# Minibinder design against a bacterial RNA-binding S4 domain-containing protein

Target sequence: MSCCPSSPSEGSGGRRVEPVPVRGPYILLGEFLKRVGAVPTGGQAKRIIQAGMVRVNGEVETRRGRKLRPGDVVAIEGGGSWRVAGQGDA

Starting binder sequence: SRRVLLRALRLLLRLAKEIKKDASPRARKIIDVYREEYEEYKNMKEDELRKVIRINIRFLRSFMEEFPFSRRTRRRYRRYIRRIERLL

Modelled complex:
Amino acid sequence: MSCCPSSPSEGSGGRRVEPVPVRGPYILLGEFLKRVGAVPTGGQAKRIIQAGMVRVNGEVETRRGRKLRPGDVVAIEGGGSWRVAGQGDA
Amino acid sequence: SRRVLLRALRLLLRLAKEIKKDASPRARKIIDVYREEYEEYKNMKEDELRKVIRINIRFLRSFMEEFPFSRRTRRRYRRYIRRIERLL
């Protein structure tokens, strides 16, 4: 019936879902990964996205031009997770 | 100095090769994608080089938690990271 096992590996000690504000109504996935410091270059962003290492809202995304909007969650396989946030100081 | 950071980058590359030997096929693919830009890193200025090394260390830390590796590989990983961080 229930399959919610407790998992010590699911501990969030080393992981973070950091809100990242964006200026416009959206930001492109490749630009976002550079912005958050997940990759050092646009070339690296392209490579990890095209390799299927990036998920948006839990689904693999292979287009670096994917539009991300406030509320979207971006995760890199084997890496961190970030959430797109609206421009809250405006 | 830049020379010290280039040594740190070479250690990072060696570590990636060691981890790859014990990696599952999926983990191996991921490491190869991250490793392909190491040659471009050699031409970076000191501040940029330090930054990219730190980004790769953070990735490897999360990576070692997500994928299974032997105790020997994890011990070697920790030893390499300690050495690399001392150079930053």

All structures and binding outcomes here come from computation rather than measurement.

## Helix 2 and the target's Met53 surface

The first candidate changes binder Arg26 to Phe and Tyr34 to Gln. Arg26 forms a salt bridge with target Glu77 and hydrogen-bonds to the Gly52 backbone, while Tyr34 rests against target Gln44, Ile48 and Met53. With both replacements in place, the binder is predicted to fall far below the running best, here the starting design. No reliable bound structure emerges, and the loss cannot be assigned to either replacement.

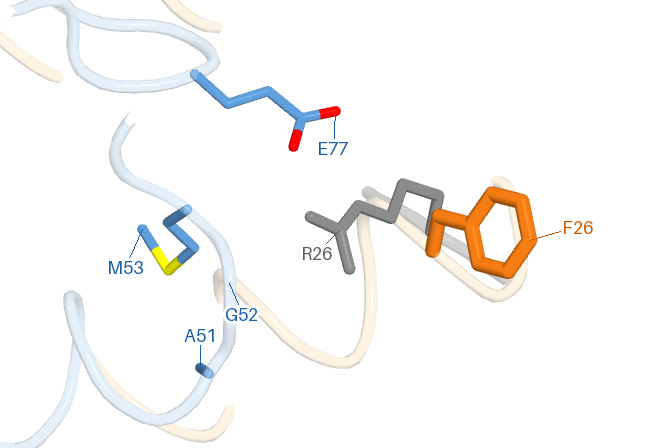
Arg26 to Phe, overlaid on the earlier pose near target Ala51, Gly52, Met53 and Glu77, with the old side chain gray, the new one orange and target residues blue. Throughout, dashed lines are the polar contacts of just the one model drawn; the text counts only contacts that most of the models share.

Binder Tyr34 to Glu alters only the ring lying against target Gln44, Ile48 and Met53. The prediction is a large regression from the running best. The binder has no convincing placement, plausibly because a charged carboxylate suits nonpolar Ile48 and Met53 poorly.

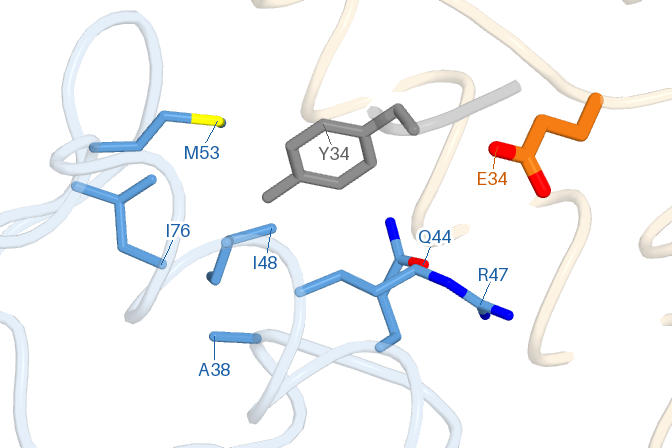
Tyr34 to Glu, overlaid on the earlier pose near target Ala38, Gln44, Arg47, Ile48, Met53 and Ile76.

## The target loops around Gly78 and Pro40

In binder helix 3, Glu66 to Gln changes a residue that touches target Gly78 and hydrogen-bonds to its backbone. In predicted binding, this is an improvement over the running best, and it is carried forward. Gln66 bonds to the backbones of both Gly78 and Gly79, probably because an amide can donate hydrogen bonds as well as accept them.

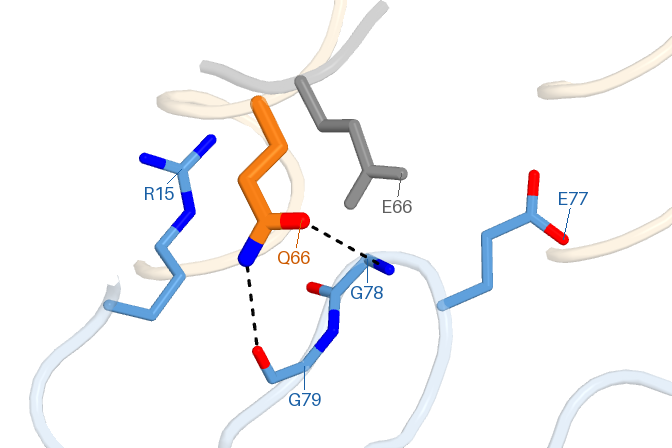
Glu66 to Gln beside target Arg15, Glu77, Gly78 and Gly79.

Binder Lys51 to Arg changes a helix 3 residue with no lasting target contact. It is likely a wash, and Lys51 stays. Arginine reaches target Pro40 and hydrogen-bonds to its backbone, but the added contact brings no evident benefit.

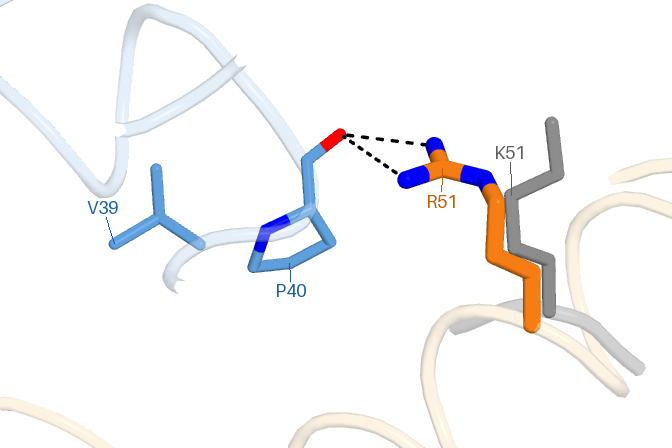
Lys51 to Arg beside target Val39 and Pro40.

Binder Arg26 to Met replaces the salt-bridge partner of target Glu77. With Met26 in place, the binder is predicted to greatly underperform the running best. No dependable complex is found. Neither methionine nor the earlier phenylalanine can pair with Glu77's charge, which suggests that bulk alone is insufficient here.

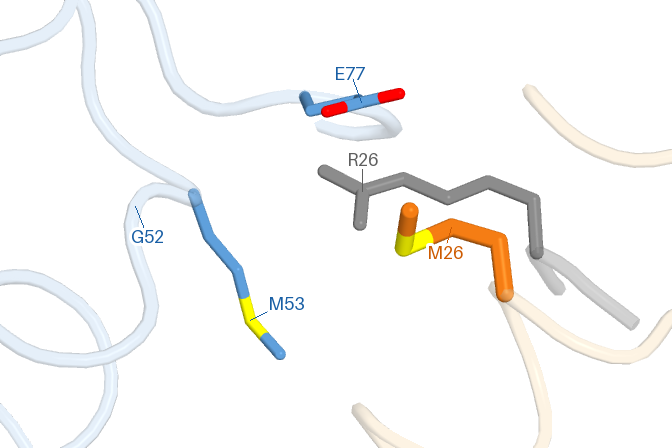
Arg26 to Met near target Gly52, Met53 and Glu77.

The next candidate combines binder Arg35 to Leu with Ile55 to Ser. Arg35, in helix 2, has no consistent target contact, while Ile55, in helix 3, sits against target Gly37, Val39 and Pro40. The computed result is a large regression, with no trustworthy bound arrangement. Losing nonpolar packing at position 55 is a plausible cause, though the replacements are not tested separately.

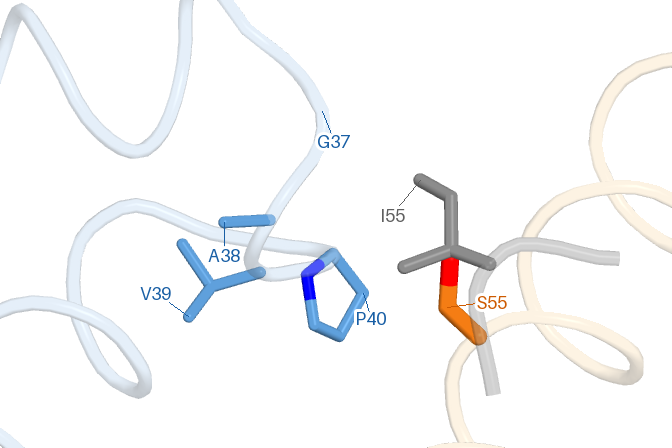
Ile55 to Ser near target Gly37, Ala38, Val39 and Pro40.

Binder Tyr41 to Phe removes the hydroxyl from a helix 2 ring that leans on target Pro40. In modelled binding, this is a step backward from the running best. The ring shifts to target Thr41, binder Glu37 loses its salt bridge to target Arg47, and binder Phe59 leaves target Gly78 and Gly79. The hydroxyl may help seat the ring and, through it, the wider interface.

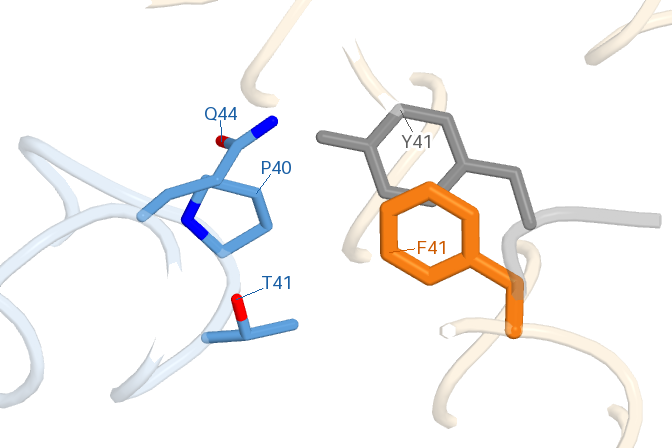
Tyr41 to Phe beside target Pro40, Thr41 and Gln44.

Binder Phe63 to Met changes a helix 3 residue whose backbone hydrogen-bonds to that of target Gly78. It is likely a setback. Met63 only grazes Gly78, and binder Phe59 and Ser62 lose contacts with the same loop. The ring may support the local shape of the binder.

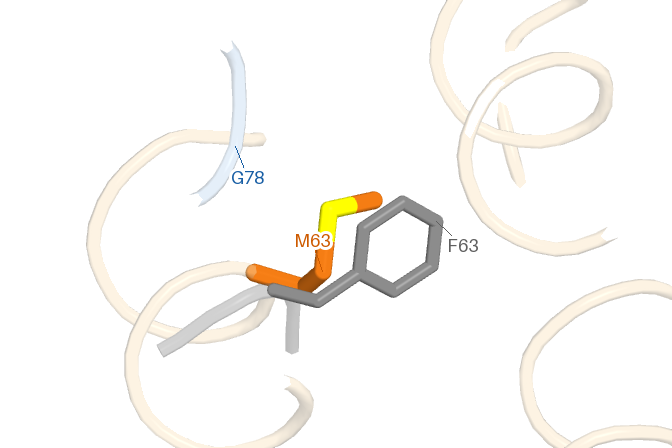
Phe63 to Met beside target Gly78.

Binder Ile55 to Tyr replaces the side chain nestled against target Gly37, Val39 and Pro40. With Tyr55 in place, the binder is expected to fall far short of the running best. Its placement becomes uncertain, perhaps because the larger ring does not fit the space isoleucine fills.

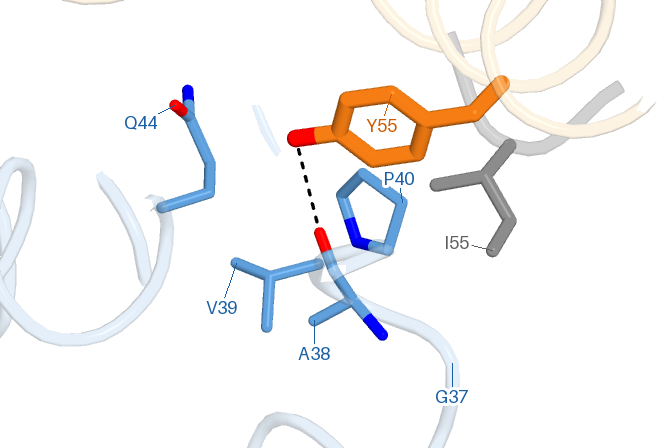
Ile55 to Tyr near target Gly37, Ala38, Val39, Pro40 and Gln44.

Binder Gln66 to Asn shortens the side chain that bonds to the backbones of target Gly78 and Gly79. The prediction is a regression from the running best. Asn66 still touches Gly78 but bonds only to Gly79, and binder Phe59 and Ser62 lose contacts with Gly78. The amide appears to need glutamine's reach.

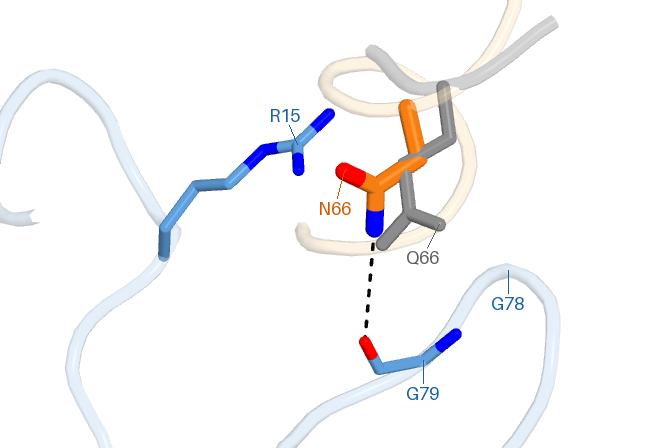
Gln66 to Asn beside target Arg15, Gly78 and Gly79.

Binder Asn56 to Phe changes a helix 3 position with no persistent target contact. In predicted binding, it improves on the running best, and it is kept alongside Gln66. Phe56 makes no persistent contact either. Binder Tyr41 gains contact with target Thr41, while binder Tyr34 leaves target Ile48 and binder Ser62 loses its hydrogen bonds to the Gly78 loop. These shifts do not explain the gain, which may come from packing within the binder.

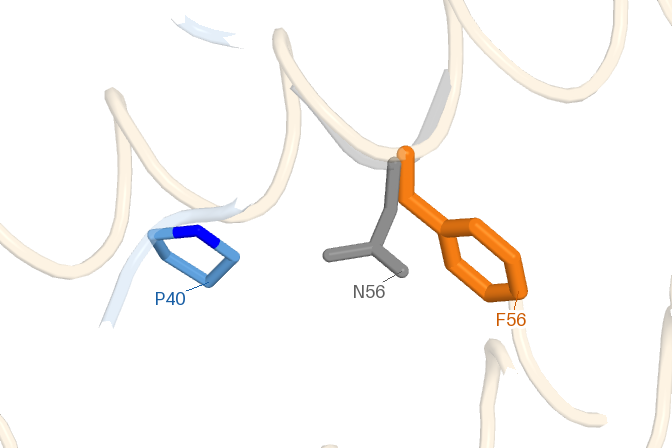
Asn56 to Phe, shown with target Pro40.

## The target's Arg47 helix and neighboring loops

This candidate pairs binder Glu37 to Tyr with Gln66 to Tyr. Glu37, in helix 2, forms a salt bridge with target Arg47, and Gln66 bonds to target Gly78 and Gly79. The pair is likely a major setback. Tyr37 lies against target Gly43, Gln44 and Arg47 and bonds to the Gly43 backbone, while Tyr66 rests on target Glu77 and Gly78. The new contacts apparently cannot offset the lost salt bridge and amide bonds, though either replacement could dominate.

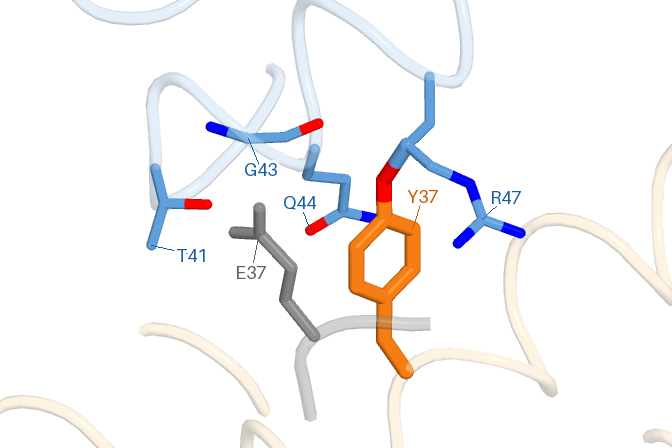
Glu37 to Tyr beside target Thr41, Gly43, Gln44 and Arg47.

Binder Ile55 to Leu moves the branch point of the side chain touching target Val39 and Pro40. With Leu55 in place, the binder is predicted to underperform the running best by a wide margin. No reliable complex results. Since leucine matches isoleucine in size and nonpolar character, shape seems to matter here.

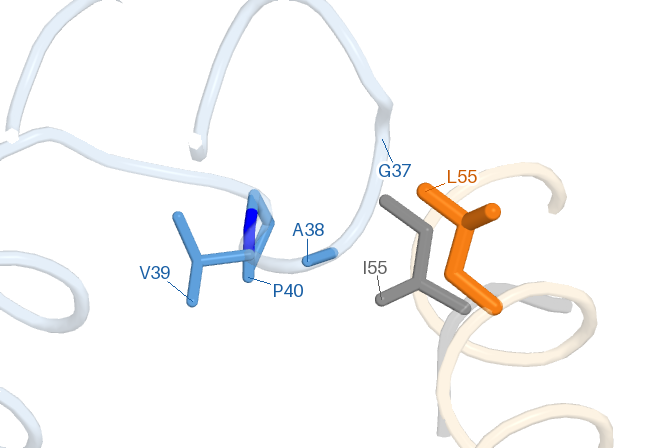
Ile55 to Leu, overlaid on the earlier pose near target Gly37, Ala38, Val39 and Pro40.

Binder Phe67 to Leu changes a loop residue that only brushes target Glu77 and Gly78. The computed outcome is a large regression, with no settled binding geometry. Such light contacts do not explain the loss, and the ring may instead brace the end of helix 3.

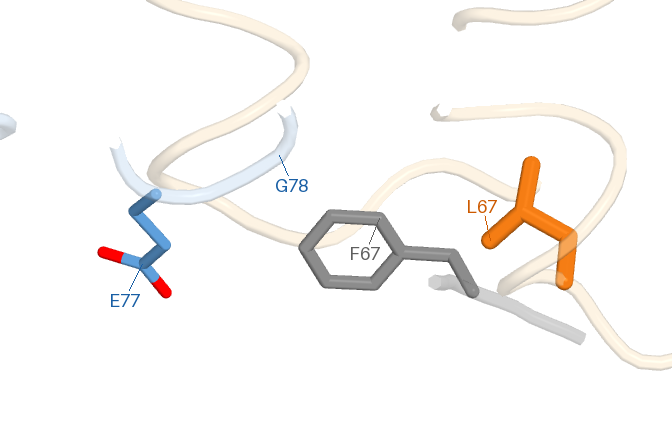
Phe67 to Leu, overlaid on the earlier pose near target Glu77 and Gly78.

Binder Phe63 to Met returns, now with Phe56 present and the Phe63 backbone still bonded to target Gly78. In modelled binding, it is a step backward from the running best. Met63 keeps that bond and rests on Gly78, but binder Phe59 loses contact with target Gly79. Both Met63 candidates disturb Phe59, suggesting that Phe63 helps position it.

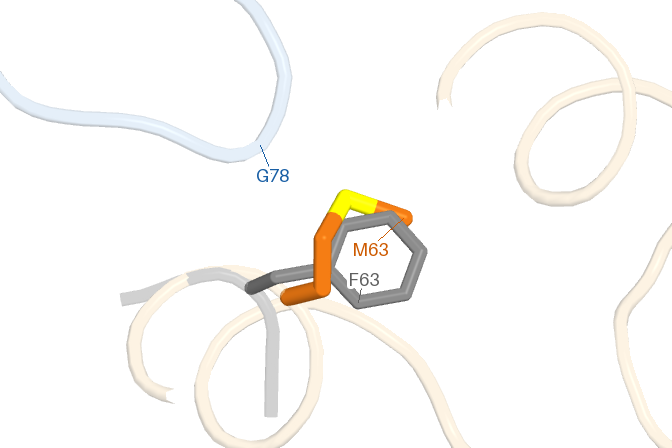
Phe63 to Met, shown with target Gly78.

Another candidate combines binder Glu36 to Ala with Lys51 to Arg. Glu36, in helix 2, touches target Arg47 and forms a salt bridge with it, while Lys51 has no lasting contact. The pair is likely an improvement, and both replacements are kept. Ala36 still touches Arg47, Arg51 bonds to the target Pro40 backbone, and binder Gln66 gains contact with target Arg15. The salt bridge may be dispensable because binder Glu37 also pairs with Arg47. Arg51 alone was neutral before Phe56 arrived, so the gain could reflect Ala36 or the combination.

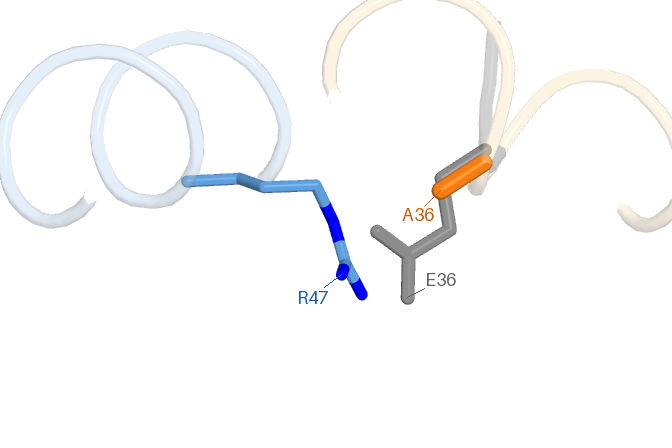
Glu36 to Ala beside target Arg47.

## The whole interface

The best design carries Glu36 to Ala, Lys51 to Arg, Asn56 to Phe and Glu66 to Gln. It is predicted to bind far better than the start, with a confidently modelled interface.

Final binder sequence: SRRVLLRALRLLLRLAKEIKKDASPRARKIIDVYRAEYEEYKNMKEDELRRVIRIFIRFLRSFMEQFPFSRRTRRRYRRYIRRIERLL

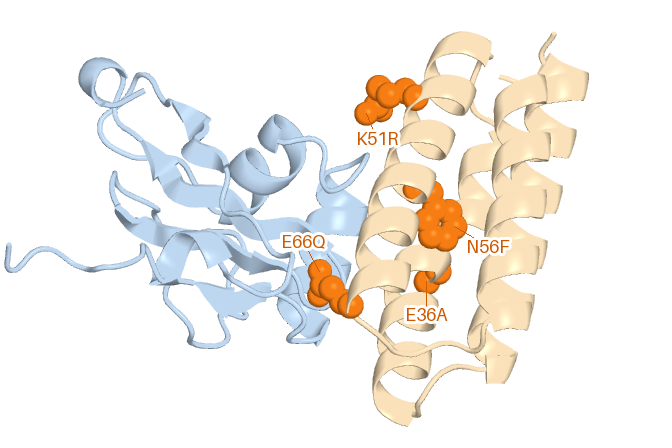
The final complex, with the target pale blue, the binder pale orange and side chains that differ from the start as orange spheres.

On binder helix 2, the predictions favor complementary charges, with Arg26 facing target Glu77 and Glu37 facing target Arg47. Between them, nonpolar Ile30 and Val33 cover target Met53, Tyr34 bonds to the target Ala38 backbone, and position 36 can be small. Around target Pro40, they favor binder Tyr41 with its hydroxyl and the particular shape of Ile55, and they accommodate Arg51. Along target Gly78 and Gly79, they favor the long amide of binder Gln66. Aromatic rings are preferred at binder positions 56, 63 and 67, probably for structural support.

The predictions argue against a nonpolar residue at binder position 26, an acid at 34, phenylalanine at 41, a reshaped side chain at 55, a shorter amide at 66, paired tyrosines at 37 and 66, and loss of the ring at 63 or 67.